Designing a nanobody against PqqD

The target is coenzyme PQQ synthesis protein D (PqqD) from Paenibacillaceae: MSNINCNSVVSRTPGVVTRKEENRKFIVYNPATDEIHLLQPVAHAILKLCEYSCEVDKLASIASEEIPALGCEEGKMAVWKLLERLEQRKLVTISN

The starting binder is a 119-residue nanobody: QVQLVESGGGLVQAGGSLRLSCAASGYTVSSRVNGWYRQAPGKERELVAGIGSRRGSTYYADSVKGRFTISRDNAKNTVYLQMNSLKPEDTAVYYCAALESNDRFKSYWGQGTQVTVSS

Modelled complex:
Amino acid sequence: MSNINCNSVVSRTPGVVTRKEENRKFIVYNPATDEIHLLQPVAHAILKLCEYSCEVDKLASIASEEIPALGCEEGKMAVWKLLERLEQRKLVTISN
Amino acid sequence: QVQLVESGGGLVQAGGSLRLSCAASGYTVSSRVNGWYRQAPGKERELVAGIGSRRGSTYYADSVKGRFTISRDNAKNTVYLQMNSLKPEDTAVYYCAALESNDRFKSYWGQGTQVTVSS
Repeated sequence: MSNINCNSVVSRTPGVVTRKEENRKFIVYNPATDEIHLLQPVAHAILKLCEYSCEVDKLASIASEEIPALGCEEGKMAVWKLLERLEQRKLVTISN
Repeated sequence: QVQLVESGGGLVQAGGSLRLSCAASGYTVSSRVNGWYRQAPGKERELVAGIGSRRGSTYYADSVKGRFTISRDNAKNTVYLQMNSLKPEDTAVYYCAALESNDRFKSYWGQGTQVTVSS
């Protein structure tokens, strides 16, 4: 597990592609790992926000405002958990 | 023009096996992510198995893990779904699909092949 902190920088892994499925789920293909994942809408929305590199704290603030399901302060912790899961799947890169 | 033609469906008793085939034309099966989907009456279509383009890494829905195997034969330009230990809940129309990279509307689908599993 990565040592993510407020100043960590998150970037979307290059070449990752997505397709919207029925039921609002998203199939995600990572050509670097050749793995296929199925993401819920919130996880996909966060992955899309990672298209541009930014600090984790800033990303969590933007995500809480742009993704209604996340809401307020508790939403920011949900963003951190989702980022850890995306990093485990190598869909994002987090550097300190 | 991309075309996908499924075959191999049919009626089978529970516990039996079937092998579905998806003959592709208009693209090389190793150049795209390919998948098998199924749709039972009154339900939404669901991804059952997928195979990655580069190394052929596989994905399976939890409901079929250990029973279904996706594969491809590049020489025949064909994708397969080997279905073992079939259950009545596997009854559905099975569709082959090819995923286009970064294209929100380009999913190519076959006509579907019916699989019916009797108890």

The site spans strand residues Val17 to Glu21, Ile27, Tyr29, Asp34 to Ile36 and Leu38 of the target, plus its loop residues Glu22, Asn23 and Pro31 to Thr33. All structures and outcomes here are predictions, untested by experiment. Numbering runs sequentially along each chain, without an antibody scheme, and residues below are the binder's unless marked as the target's.

1. Gly52His/Ser101Ile changes CDR2 and CDR3 of the starting binder, which has no reliable pose from which to read contacts. The pair weakens predicted binding. This design finds no settled pose either, so contacts cannot explain the loss, and the starting binder remains the current lead.

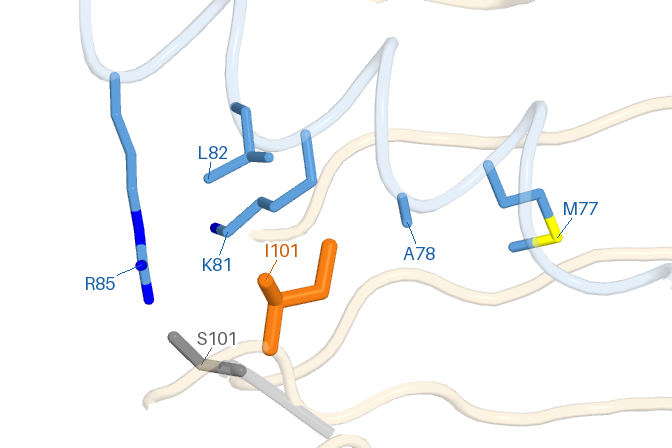
Ser101Ile near target Met77, Lys81 and Arg85, with the old binder laid onto the new pose (old side chain gray, new orange, target residues blue). The close-ups each come from a single predicted structure, whose polar contacts are dashed; the text follows the consensus of the predictions, so the two can differ.

2. Ser53Thr/Arg55Phe alters two CDR2 residues, again without assignable contacts. What it does is greatly boost predicted binding, and it becomes the current lead. Thr53 hydrogen-bonds to target Tyr29 and Asp34, Phe55 rests against that aspartate, and both form backbone hydrogen bonds to it. Together they probably anchor the loop there.

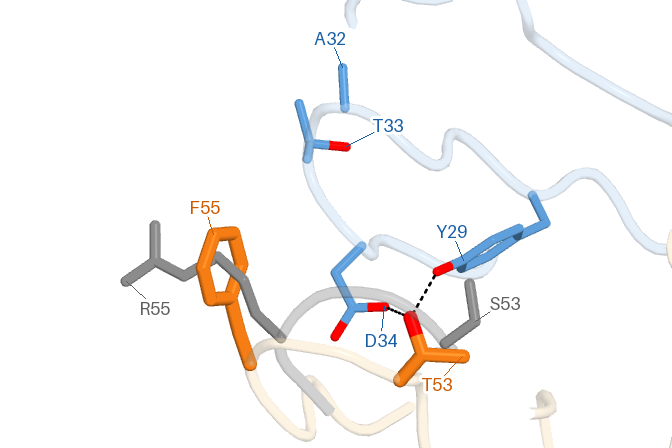
Ser53Thr/Arg55Phe beside target Tyr29, Ala32, Thr33 and Asp34.

3. Gly50Ile/Ile51Thr replaces two CDR2 residues that graze target Ile36. Against the current lead, it loses heavily on predicted affinity, and no dependable pose remains. Position 50 may lack room for a large side chain, or Ile51 may support the loop.

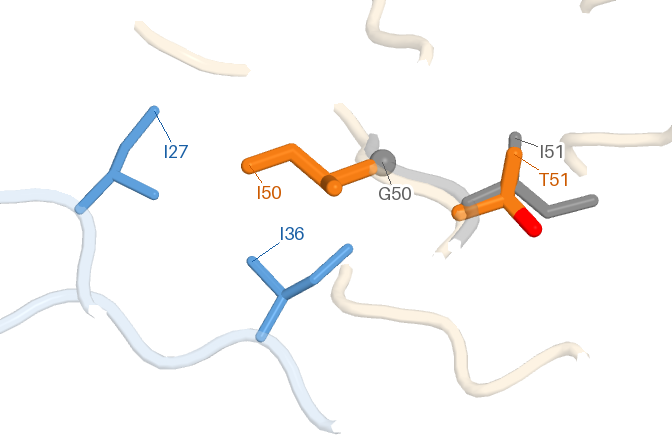
Gly50Ile/Ile51Thr laid onto the earlier pose, near target Ile27 and Ile36.

4. Ile51Ala/Ser57Val shortens the residue brushing target Ile36 and replaces a serine that lies against target Asp34, bonding to it through the backbone. The pair badly hurts modelled binding. The pose becomes uncertain, as it does with threonine at 51, which suggests a structural role for Ile51, though neither design isolates it.

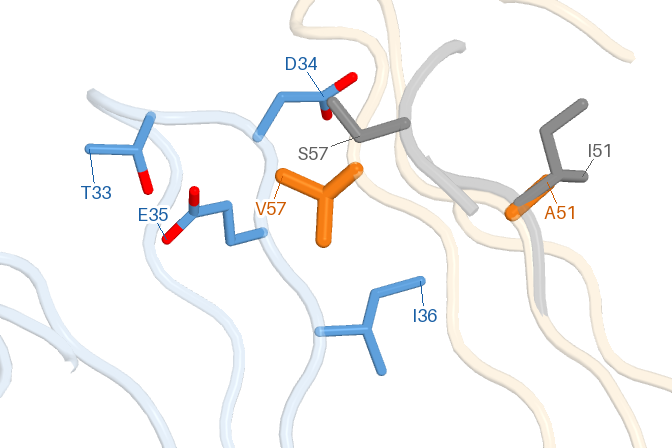
Ile51Ala/Ser57Val laid onto the earlier pose, beside target Thr33 to Ile36.

5. Arg54Ser/Ser57Arg replaces an arginine hydrogen-bonded to the backbone of target Ala32, along with the serine on target Asp34. Predicted binding gets neither clearly stronger nor weaker, so the current lead stays. Ser54 makes a backbone hydrogen bond to target Asp34, while Arg57 keeps the serine's contacts and bonds to the backbone of target Thr33. Gains and losses may cancel.

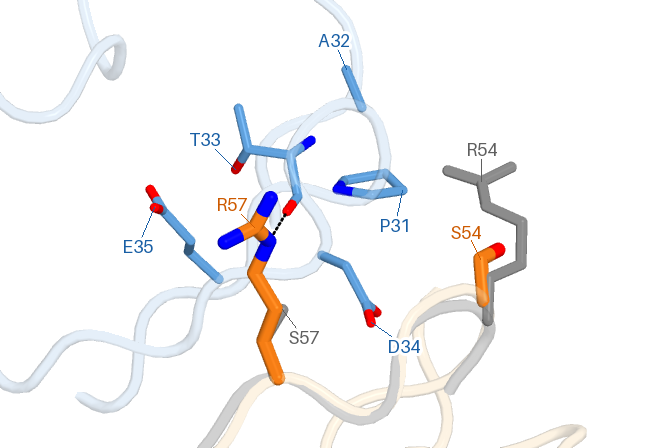
Arg54Ser/Ser57Arg alongside target Pro31 to Glu35.

6. Gly50Lys/Arg54Lys changes the glycine skimming target Ile36 and the arginine bonded to target Ala32. The computed outcome is strongly negative for binding, and no clear pose emerges. Both large side chains tried at 50 accompany a lost pose, hinting at crowding, although each comes with another replacement.

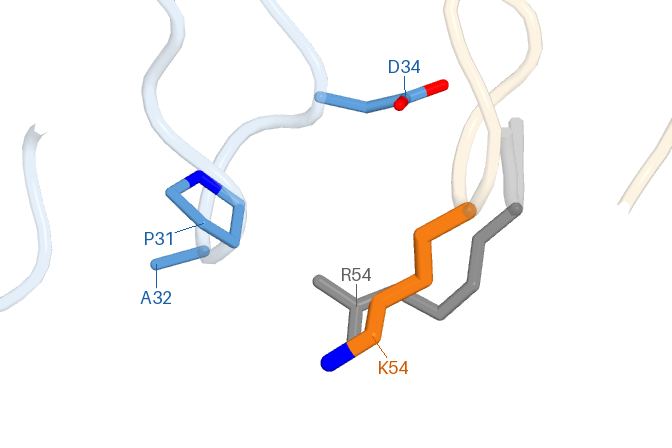
Arg54Lys laid onto the earlier pose, near target Pro31, Ala32 and Asp34.

7. Ser57Arg/Ser107Arg replaces the serine on target Asp34 and a CDR3 serine hydrogen-bonded to target Arg19. It strengthens predicted binding and becomes the current lead. Arg57 again reaches the backbone of target Thr33. Arg107 lies along target Arg19, despite their like charges, and forms a salt bridge with target Glu21. Elsewhere, Glu44, Ser101 and Phe105 gain contact with target Glu22, Tyr29 and Val17, respectively. The salt bridge plausibly contributes, but neither replacement is tested alone.

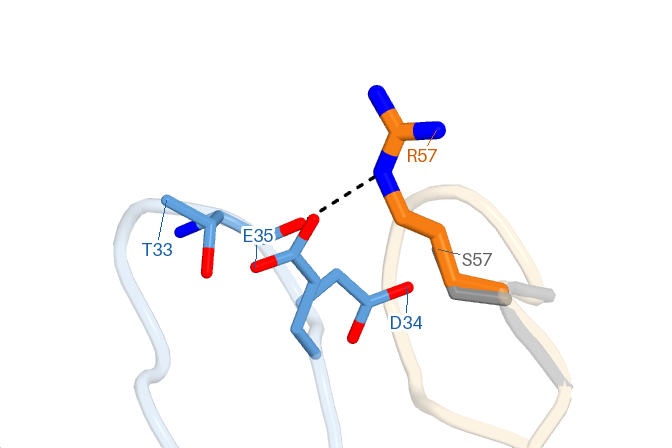
Ser57Arg beside target Thr33, Asp34 and Glu35.

8. Arg54Lys/Asn102Ile changes two lightly engaged residues: Arg54 now only brushes target Ala32 and Asp34, and Asn102 grazes target Val17. What the pair does is reduce predicted binding. The new residues also make only glancing contacts, while Ser101 leaves target Tyr29 and Phe105 leaves target Val17 and Thr18. The cost may come indirectly, through the shape of CDR3.

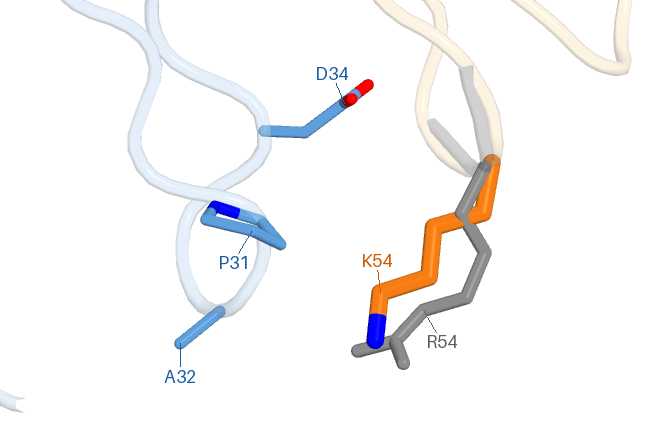
Arg54Lys near target Pro31, Ala32 and Asp34.

9. Thr53His/Arg107Trp replaces the threonine bonded to target Tyr29 and Asp34 and the arginine paired with target Glu21. Against the current lead, it loses on predicted affinity. His53 keeps only the backbone bond, and Trp107 leans on target Arg19 and Ile27 with no salt bridge, while Leu99 loses contact with that isoleucine. The new aromatic packing apparently fails to repay these losses.

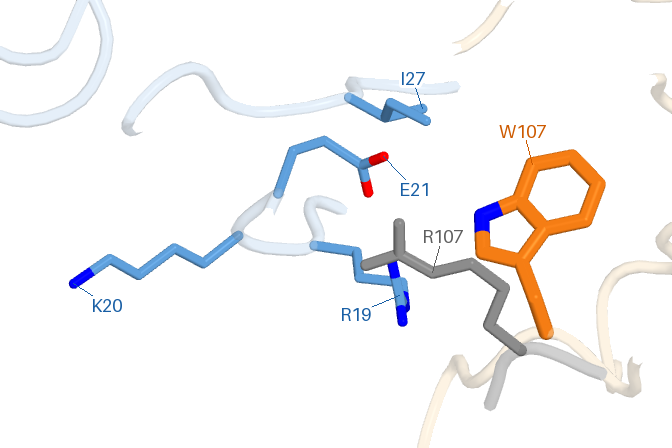
Arg107Trp among target Arg19, Lys20, Glu21 and Ile27.

10. Val33Tyr/Phe105Trp enlarges a CDR1 valine resting on target Tyr29 and Ile36, and a CDR3 phenylalanine covering target Val17, Thr18, Arg19, Ile27 and Tyr29. This hurts modelled binding severely. Tyr33 keeps the valine's partners, but Trp105 misses target Thr18 and Ile27, and Leu99 and Ser101 lose packing too. Despite a new salt bridge from Arg57 to target Glu35, the added bulk seems to spoil a close fit.

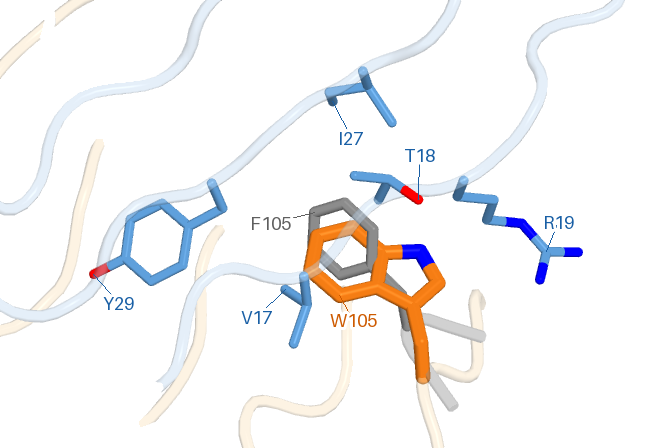
Phe105Trp with target Val17, Thr18, Arg19, Ile27 and Tyr29.

11. Thr53Ser/Lys106Glu trims the threonine bonded to target Tyr29 and Asp34 and reverses a charge grazing target Arg19. Binding is expected to stay about the same, and the current lead is kept. Ser53 retains only the backbone bond, Glu106 makes no lasting contact, and Arg54 settles onto target Asp34. The threonine's side-chain bonds thus appear dispensable here, or their loss is offset.

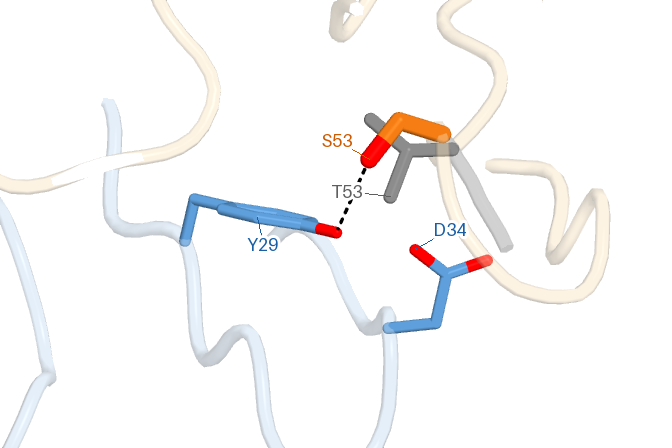
Thr53Ser beside target Tyr29 and Asp34.

12. Asn34His/Lys106Glu combines the same charge reversal near target Arg19 with a replacement at binder Asn34, a CDR1 residue without stable target contact. The computed outcome is positive for binding, and this becomes the current lead. His34 makes no lasting contact either, and Glu106 only brushes target Arg19. However, Arg104 gains a backbone hydrogen bond to that arginine, and the charge of Arg107 no longer sits close to it. Eased repulsion is plausible, as is an indirect effect of His34.

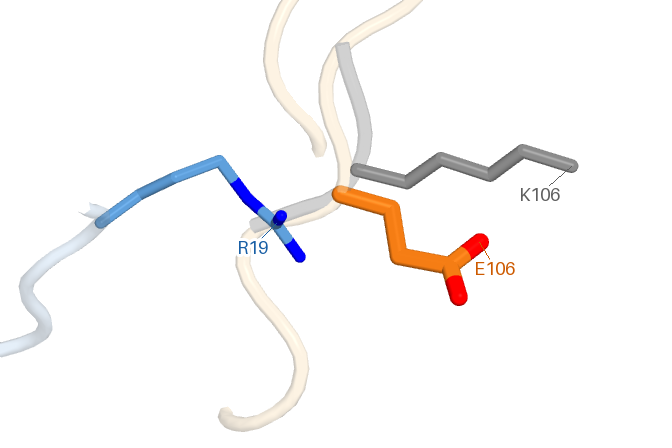
Lys106Glu near target Arg19.

13. Gly52Tyr/Gly56Asn gives side chains to two CDR2 glycines. The first skims target Tyr29, Asp34 and Ile36, and the second makes a backbone bond to target Asp34. The pair sharply weakens predicted binding, leaving no trustworthy pose. The loop probably needs glycine's small size or backbone freedom at one or both positions.

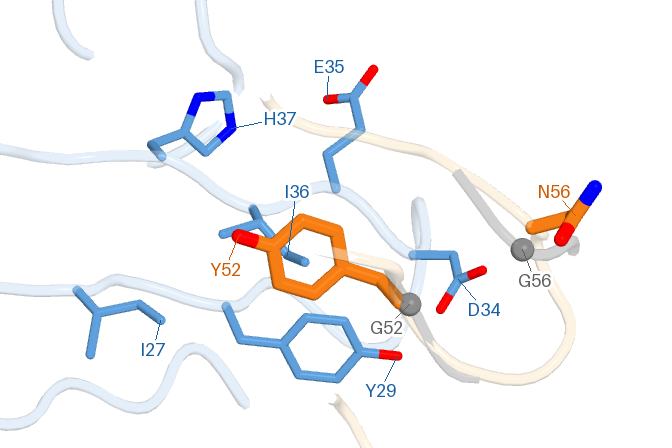
Gly52Tyr/Gly56Asn laid onto the earlier pose, near target Tyr29, Asp34 and Ile36.

14. Thr53Met/Phe105Leu removes the hydroxyl bonded to target Tyr29 and Asp34 and the ring covering target Val17 to Arg19, Ile27 and Tyr29. What it does is cut predicted binding steeply. Met53 and Leu105 retain only backbone bonds, to target Asp34 and Arg19 respectively. Leucine likely cannot span the patch as a flat ring does, though methionine may share the blame.

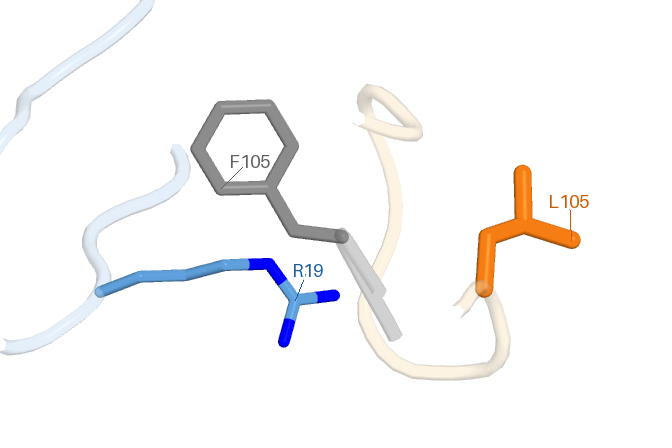
Phe105Leu beside target Arg19, with the old binder laid onto the new pose.

15. Gly52Ala/Thr53Val adds a methyl to the glycine grazing target Tyr29, Asp34 and Ile36, and swaps the threonine's hydrogen-bonding hydroxyl for another methyl. Against the current lead, it loses badly on predicted affinity. Ala52 presses on target Asp34 and Ile36, Val53 keeps only its backbone bond, and the pose shifts, costing Arg57 and Arg104 their backbone bonds. Even a methyl at 52 may push the loop out of place, though valine's part cannot be separated.

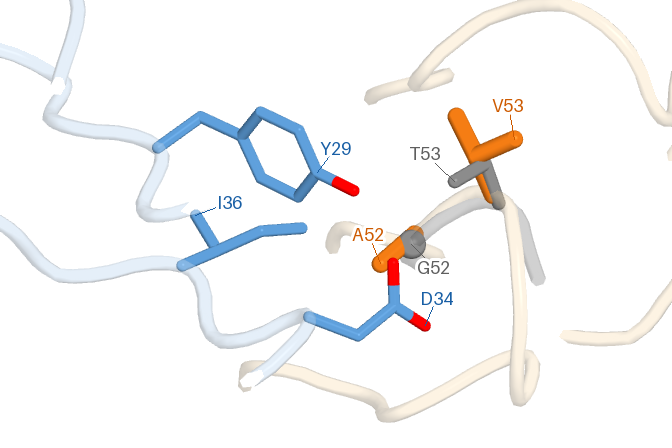
Gly52Ala/Thr53Val with target Tyr29, Asp34 and Ile36.

16. Arg54Tyr/Arg107Phe replaces two arginines. The first now bonds to the backbone of target Pro31 and Ala32, and the second engages target Arg19, Lys20 and Glu21. The pair hurts modelled binding. The nanobody adopts a different pose, with Tyr54 lacking steady contact and Phe107 against target Leu70, Glu74 and Met77. The arginines' polar contacts may help select the earlier pose.

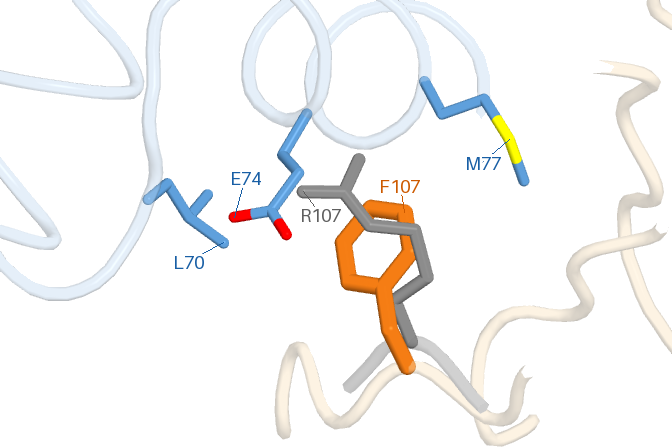
Arg107Phe near target Leu70, Glu74 and Met77, with the old binder laid onto the new pose.

Design 12 is the best overall, with a confidently modelled interface and far better predicted binding than the start. It carries Asn34His/Ser53Thr/Arg55Phe/Ser57Arg/Lys106Glu/Ser107Arg.

Its sequence is: QVQLVESGGGLVQAGGSLRLSCAASGYTVSSRVHGWYRQAPGKERELVAGIGTRFGRTYYADSVKGRFTISRDNAKNTVYLQMNSLKPEDTAVYYCAALESNDRFERYWGQGTQVTVSS

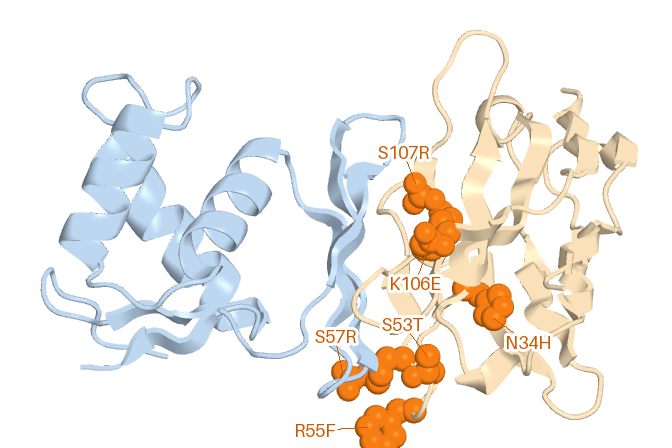
The whole final complex, with the target pale blue, the binder pale orange and side chains that differ from the start as orange spheres.

The predictions favor a CDR2 wrapped around target Asp34, with backbone bonds from positions 53, 55, 56 and 57. That loop does best with a small hydroxyl residue at 53, phenylalanine at 55 and arginines at 54 and 57. In CDR3, they favor phenylalanine at 105 across the target's strands and arginine at 107 reaching target Glu21, with Glu106 and the CDR1 His34 favored as a pair. Val33, Leu47, Tyr59 and Leu99 supply hydrophobic packing on target Ile27, Tyr29, Ile36 and Leu38, while the framework's Tyr37, Glu44 and Arg45 meet the target's polar stretch from Glu21 to Asn23.

Because every replacement comes in a pair, the cautions are inferences. The predictions argue against adding side chains at glycines 50, 52 and 56, shrinking Ile51, enlarging Val33, resizing Phe105, or trading Arg107 for an aromatic residue.